Engineer: A leucine stands out at this site, where a strand of the target gives way to a helix. The target is an Ead/Ea22-like family protein from Enterobacteriaceae, and the binder is a 92-residue minibinder.

Target sequence: MSNIDKRALREAAEKATPGRIGDRIDGSGSIKYQCFGNDGSLVLQTDHKNMEYGFIGENSEADELFFRMCDPATVLALLDELDAKDRRIAELELKLEAAEKRIAELEAREVKLPNPHAHLIWIQAGHAPDDYWDDVAVSHSEKDKCCDGSDRYPVYALWEIKEALSAIGINIAAAGKGEDS

Starting binder: SSAREEPREIVRVLREHGAAFAVNREEAEEMLRFLAEEYGWSPERVARYRAAMDRFPDAPSVLRASPDSDSPHLRVDPEEVAAFLREIAERR

In silico complex, binder last:
Amino acid sequence: MSNIDKRALREAAEKATPGRIGDRIDGSGSIKYQCFGNDGSLVLQTDHKNMEYGFIGENSEADELFFRMCDPATVLALLDELDAKDRRIAELELKLEAAEKRIAELEAREVKLPNPHAHLIWIQAGHAPDDYWDDVAVSHSEKDKCCDGSDRYPVYALWEIKEALSAIGINIAAAGKGEDS
Amino acid sequence: SSAREEPREIVRVLREHGAAFAVNREEAEEMLRFLAEEYGWSPERVARYRAAMDRFPDAPSVLRASPDSDSPHLRVDPEEVAAFLREIAERR
Repeated sequence: MSNIDKRALREAAEKATPGRIGDRIDGSGSIKYQCFGNDGSLVLQTDHKNMEYGFIGENSEADELFFRMCDPATVLALLDELDAKDRRIAELELKLEAAEKRIAELEAREVKLPNPHAHLIWIQAGHAPDDYWDDVAVSHSEKDKCCDGSDRYPVYALWEIKEALSAIGINIAAAGKGEDS
Repeated sequence: SSAREEPREIVRVLREHGAAFAVNREEAEEMLRFLAEEYGWSPERVARYRAAMDRFPDAPSVLRASPDSDSPHLRVDPEEVAAFLREIAERR
């Protein structure tokens, strides 16, 4: 019951008379109701002196409206939109998978460092950028700032940095190739 | 594979953590050679850093990658800071 046979529905809509089914036309005699396609073809007719065989019951007006609104072109447009959305979902799933893989690659390169030995700040800016830094002080508060406004920086031994890189598989010390005696 | 790739990874880690590291003289000389080759430091700039290290021959240098610069700073500051840096550099 909850399964929609979209292929069968598409085939039925493709074979149906094209066009929106118009308002019913009152007949005379035994013909009470006629609907025509775009090409003038007779698509539906009731042959009854009263409305008993047309849209009857308490919801007859709503039932007729729904029937007329679900014309072949409308159904095909909805099916086309669903197909387009399915393709877009598939594209997005591939992009998400690629992005997740890239994130995992970047996280695998992320290094975890131990507790720092100390935190330092520059207490006087150098006389020129990149040339000279004269004063460093031990920082005892995370609120301390370097004289240039930057955050205090944790300090490690070089071997700790190398060890953390090695732990994630980045051991570039050119083992066997970069060694000179 | 080249020795230059390890220093680039070290610089990357420093930048990512906003960190510095303490080095002994031998390690500092290796980093200065890398900076001259890879970052184009002039002989005068290298000589200035060597002179700074010579002022504090028993203390390690601190190398830091600035958020706004790829150049580390090689300085050892007043005696109270040098004592902390010496202790840090000697722990292994």

How does the binder meet that leucine?

Analyst: It surrounds the target's L158 with I10, F21, V23 and E27, while its first strand pairs with the neighboring target backbone. All structures and binding effects here are predicted, not measured. Each trial mutates the parent sequence, meaning the best binder so far.

Engineer: What happens with A20P, V62I and R75M?

Analyst: Binder A20 makes backbone hydrogen bonds with target P154 and Y156, V62 rests on target L120, and R75 grazes target D134. The predicted effect is negative, and no reliable pose emerges. Proline lacks an amide hydrogen and may interrupt the strand pairing, though its effect isn't isolated.

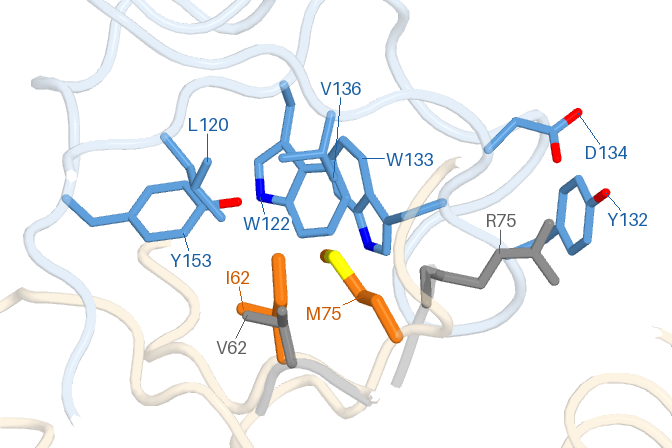
R75M and V62I are overlaid on the parent pose near target L120 and D134, with old side chains gray, new ones orange and target residues blue. Dashes in these pictures mark polar contacts in a single prediction; the discussion ignores those that don't recur across predictions.

Engineer: How about E9D, F21D and R48A?

Analyst: Binder E9 forms a salt bridge with target R109, F21 lies against target L158 and I161, and R48 has no stable contact. This variant is expected to be a much weaker binder. Its placement is uncertain, but burying a carboxylate among hydrophobic side chains is a plausible cost.

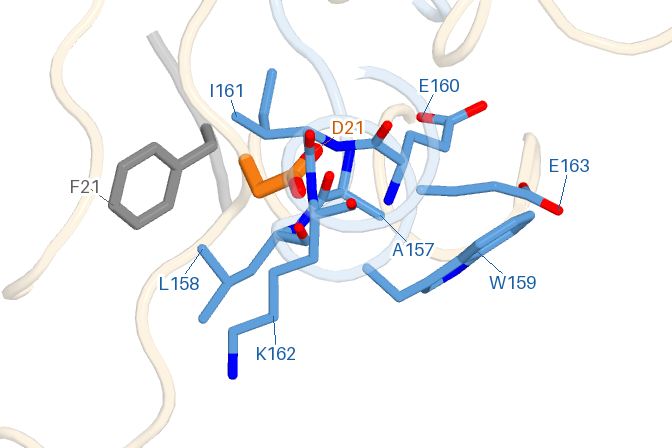
F21D is overlaid on the parent pose beside target L158 and I161.

Engineer: And F21D with I10M and V81A?

Analyst: Binder I10 shares F21's patch and also reaches target K162, while V81 touches target V136. The predicted effect is strongly negative, with no dependable pose. Both trials containing F21D fare badly, which casts suspicion on it, although neither tests it alone.

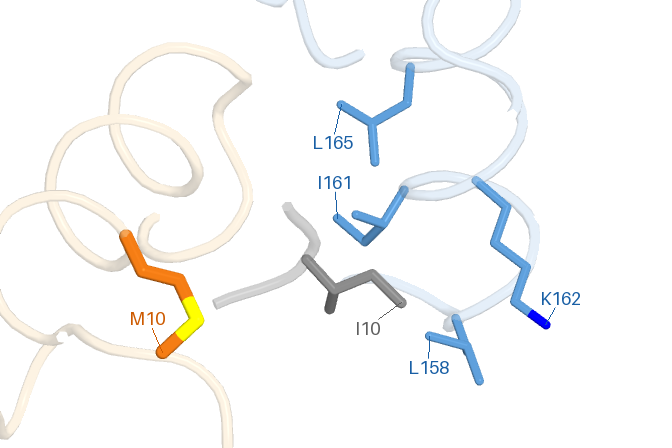
I10M appears on the parent pose among target L158, I161, K162 and L165.

Engineer: What do G18A, A20Q and R45K do?

Analyst: Binder G18 brushes target Y153 and P154, A20 sits against that tyrosine in the paired strand, and R45 has no regular partner. Much weaker binding is predicted. No trustworthy pose shows why, but larger side chains may crowd the entrance to the strand.

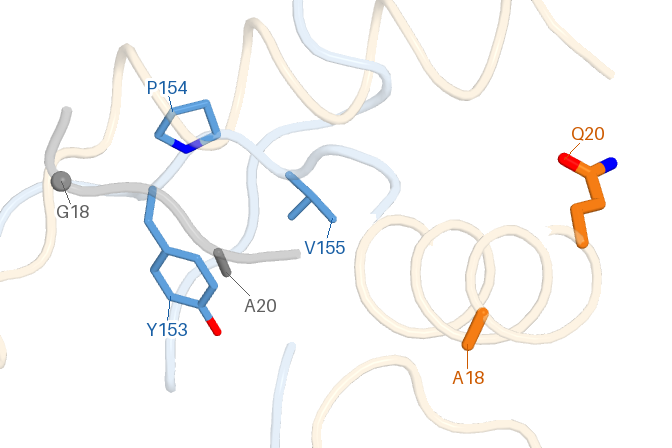
A20Q and G18A are laid onto the parent pose by target Y153, P154 and V155.

Engineer: What about A22R with E27M?

Analyst: Binder A22 hydrogen-bonds to the backbone of target Y156 and L158, and E27 leans on that leucine. The pair has a large negative predicted effect and leaves the pose uncertain. Arginine may fit poorly beside the paired backbones, but E27M could also contribute.

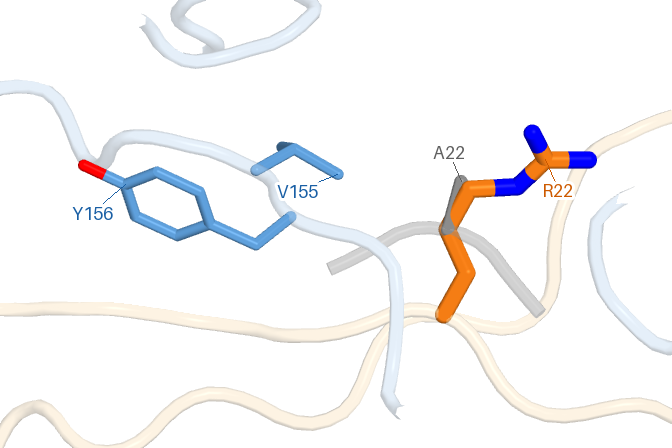
A22R is shown with target V155 and Y156.

Engineer: How do R12Q, H17W and Y49N fare?

Analyst: Binder R12 and H17 hydrogen-bond to the target backbone at R109 and V111, respectively, while Y49 has no consistent contact. A much weaker binder is expected, with no reliable placement. Losing those bonds could loosen the first helix's hold on the target.

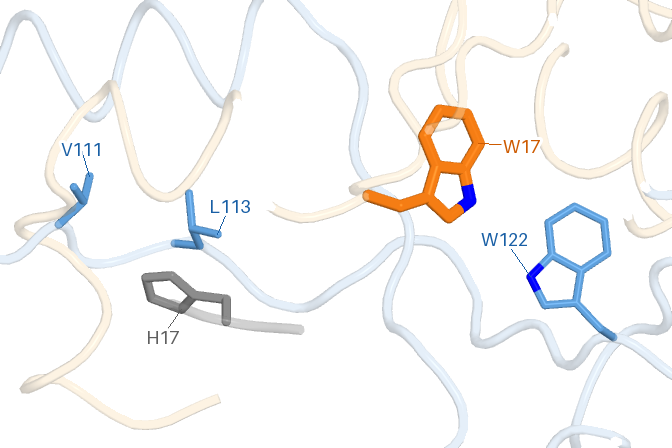
H17W is overlaid on the parent pose near target V111 and L113.

Engineer: Suppose the mutations are A19I, S69Y and D77I.

Analyst: All lie in binder loops. A19 nestles against target P154 and Y156, S69 has no lasting contact, and D77 skims target D135. The predicted effect is strongly negative. Branched isoleucine might be too bulky at position 19, but without a credible pose that remains a guess.

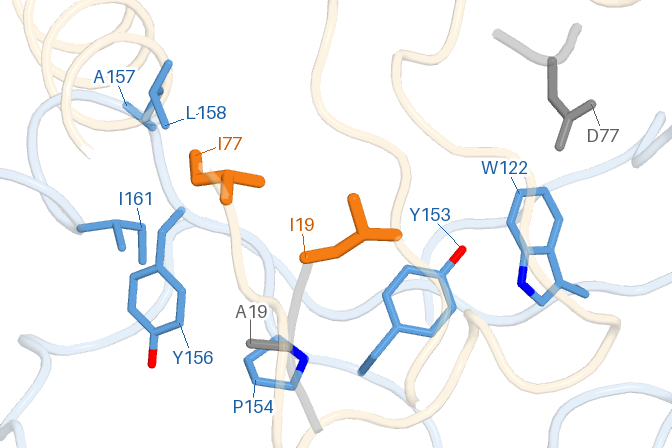
A19I and D77I appear on the parent pose, with target Y153, P154 and Y156 drawn.

Engineer: What comes of R12D and S69Q?

Analyst: Binder R12 bonds to the backbone of target R109 despite their neighboring positive charges, and S69 has no steady partner. The predicted effect is negative, and the pose is unresolved. Aspartate would remove the repulsion, but arginine's reach and ability to donate hydrogen bonds may matter more.

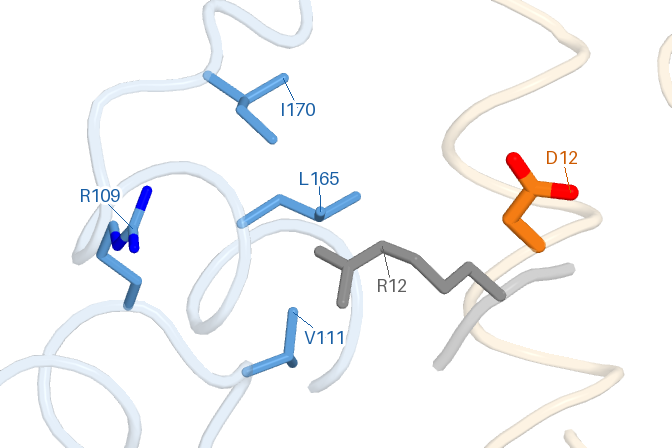
R12D is shown near target R109 and V111.

Engineer: And V23A with R91N?

Analyst: Binder V23 touches target L158, while R91 rests on target H117 and bonds through its backbone to target W159. This is expected to be a far weaker binder. There is no dependable pose, though shortening both side chains could strip packing from separate parts of the site.

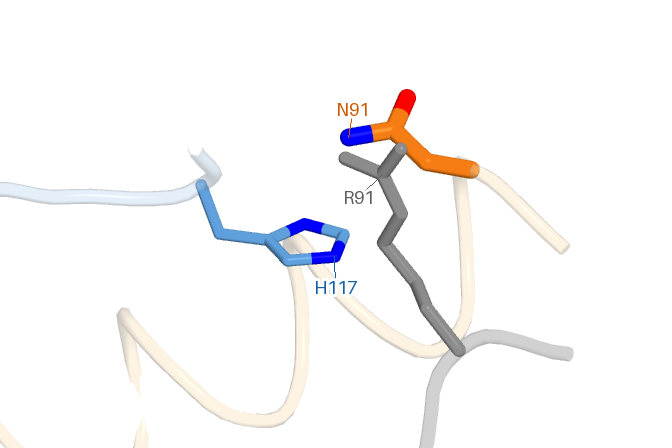
R91N is laid onto the parent pose beside target H117.

Engineer: What follows from R64K and R92P?

Analyst: Binder R64 lies against target W122 and Y153, and R92 against target W159. The predicted effect is about neutral, so the parent sequence stays. The pose shifts, neither new residue keeps a stable contact, and binder R91 loses target H117 and W159. Those contacts may be dispensable, but they don't explain the unchanged outcome.

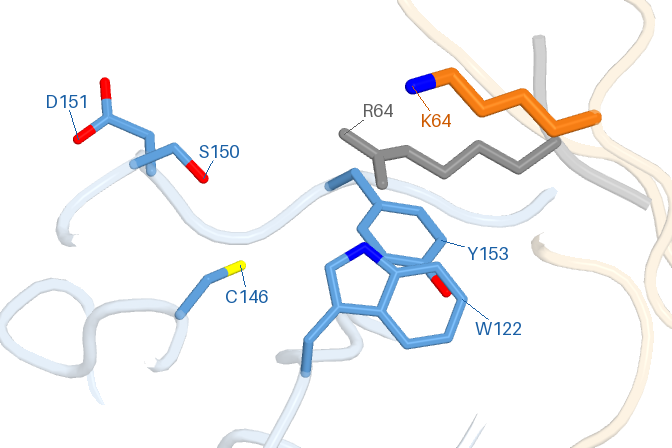
R64K is shown with target W122 and Y153.

Engineer: How about A22V, S69R and R75I?

Analyst: Binder A22 pairs with the backbone of target Y156 and L158, S69 has no regular partner, and R75 only just reaches target D134. The predicted effect is positive, and this becomes the parent sequence. Binder V22 keeps the Y156 bond, R69 forms a salt bridge with target D148, and I75 settles against target W122 and D134. The added packing or charge pairing could help, but the credit can't be divided.

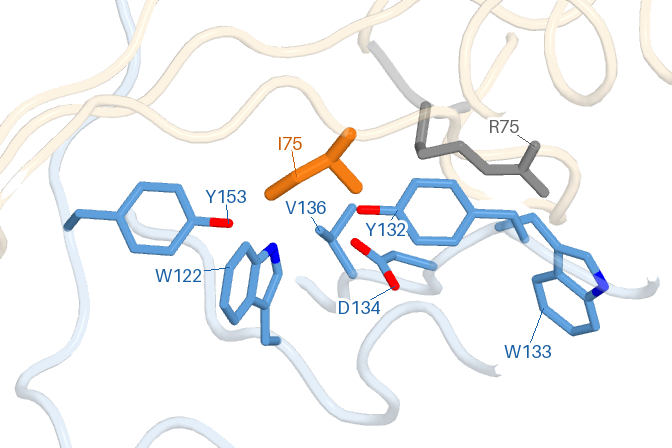
R75I is shown among target W122, W133 and D134.

Engineer: On that parent sequence, what do R12Q, I88T and R92I do?

Analyst: Binder R12 holds the backbone of target R109, I88 meets target H117 and A157, and R92 touches target W159. Much weaker binding is expected. In a shifted pose, Q12 has no stable contact, T88 keeps only H117, and I92 merely grazes that histidine. Binder R91 also loses its bond to W159. New contacts, including a salt bridge from binder R48 to target D130, apparently fail to compensate.

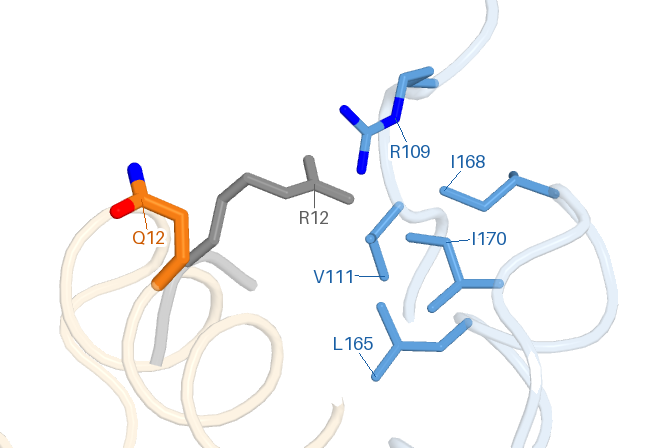
R12Q is shown near target R109, V111 and L165.

Engineer: What about V13W, A52L and R64I?

Analyst: Binder V13 fits among target V111, L113, I161 and L165, and A52 brushes target Y132. Binder R64 now hydrogen-bonds to target S150 and D151 and touches Y153. The predicted effect is negative. L52 and I64 find aromatic partners, but W13 loses I161, the pose moves, and binder E9 and R12 lose their bonds to target R109. Tryptophan may be too large to let the first helix sit as before.

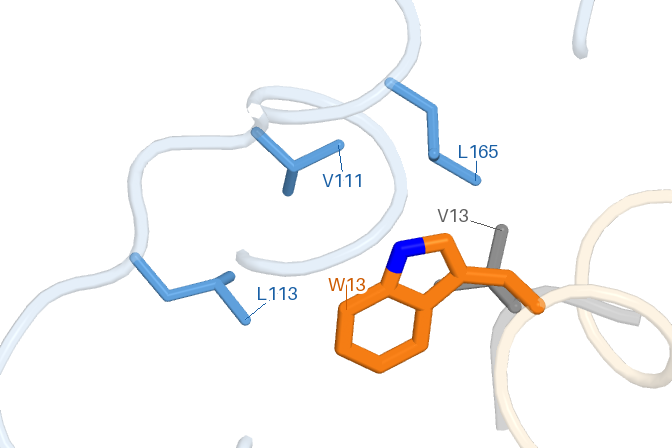
V13W is shown by target V111, L113 and L165, with the old binder laid onto the new pose.

Engineer: And R69S with D77V?

Analyst: Binder R69 makes the salt bridge to target D148, while D77 touches target V136 near the like-charged target D135. This is expected to be a stronger binder and becomes the parent sequence. The pose shifts, the restored S69 gives up the bridge, and V77 lightly touches target Y132 and W133. Binder E6 and I10 gain packing on target K162, though their helix loses some elsewhere. Relief of charge repulsion is a plausible reason, and the bridge appears unnecessary.

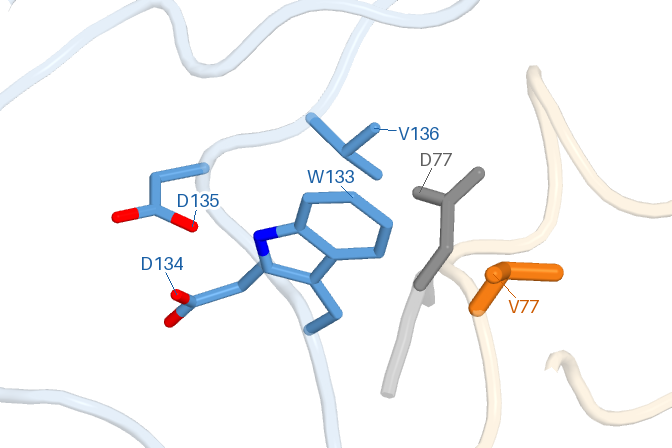
D77V is shown beside target W133, D135 and V136.

Engineer: What happens with S1Y, P78L and R91Q?

Analyst: Binder S1 skims target A174 and A175, P78 rests on target W133, D134 and V136, and R91 grazes target W159. The predicted effect is strongly negative, with no reliable pose. Leucine may fit poorly at position 78, but the contacts don't identify a cause.

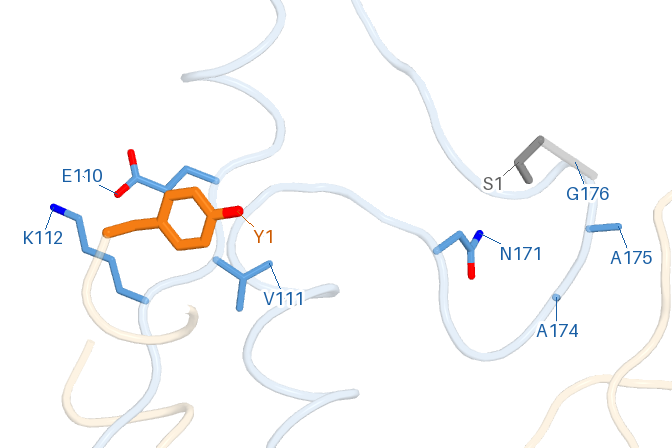
S1Y is overlaid on the parent pose near target A174 and A175.

Engineer: How do V23L, V76F and P78N fare?

Analyst: Binder V23 touches target L158, V76 pairs with the backbone of target D131 and W133, and P78 lies on target W133, D134 and V136. The predicted effect is positive, so all three mutations carry forward. L23 stays on the leucine. F76 lies against target W133 and pairs with the backbone of target Y132 and D134, while N78 hydrogen-bonds to the target backbone at D134 and V136. Unlike proline, asparagine offers a backbone amide hydrogen, so longer pairing may contribute alongside the aromatic packing.

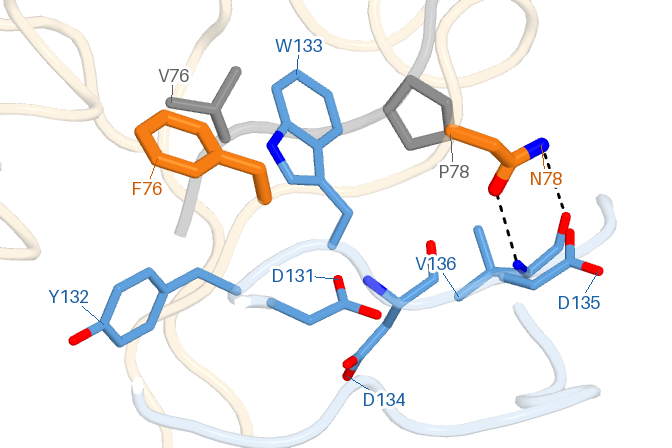
P78N and V76F are shown along target Y132, W133, D134 and V136.

Engineer: Which design is best overall?

Analyst: That one, which is expected to be a much stronger binder than the start. It carries A22V, V23L, R75I, V76F, D77V and P78N.

Final binder: SSAREEPREIVRVLREHGAAFVLNREEAEEMLRFLAEEYGWSPERVARYRAAMDRFPDAPSVLRASPDSDSPHLIFVNEEVAAFLREIAERR

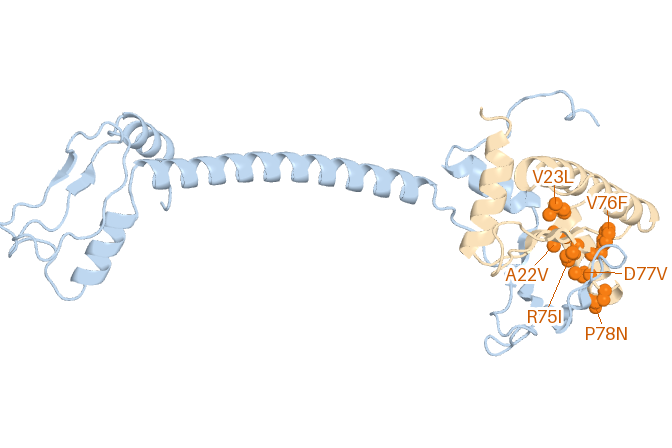
The final complex has the target in pale blue and the binder in pale orange, with side chains that differ from the start as orange spheres.

Engineer: So what does this target want from a binder?

Analyst: The predictions favor backbone pairing in two places, supported by hydrophobic packing, though grouped mutations make each position's role an inference. Binder A20 and V22 pair with target P154, Y156 and L158. That stretch appears to suit small residues at binder positions 18 to 20, an aromatic at 21, and aliphatic side chains at 22 and 23. Along target Y132 to V136, the favored binder has hydrophobic residues at 75 and 77, an aromatic at 76, and a hydrogen-bonding asparagine at 78.

In the binder's helices, the predictions favor acidic E9 and long, basic R12 beside target R109, compact hydrophobic residues at 10 and 13, and I88 against target H117 and A157. They disfavor variants that put charge at binder position 21, proline or bulk around 20, tryptophan at 13 or 17, or a shorter side chain at 12. They also lean toward keeping negative charge away from target D135.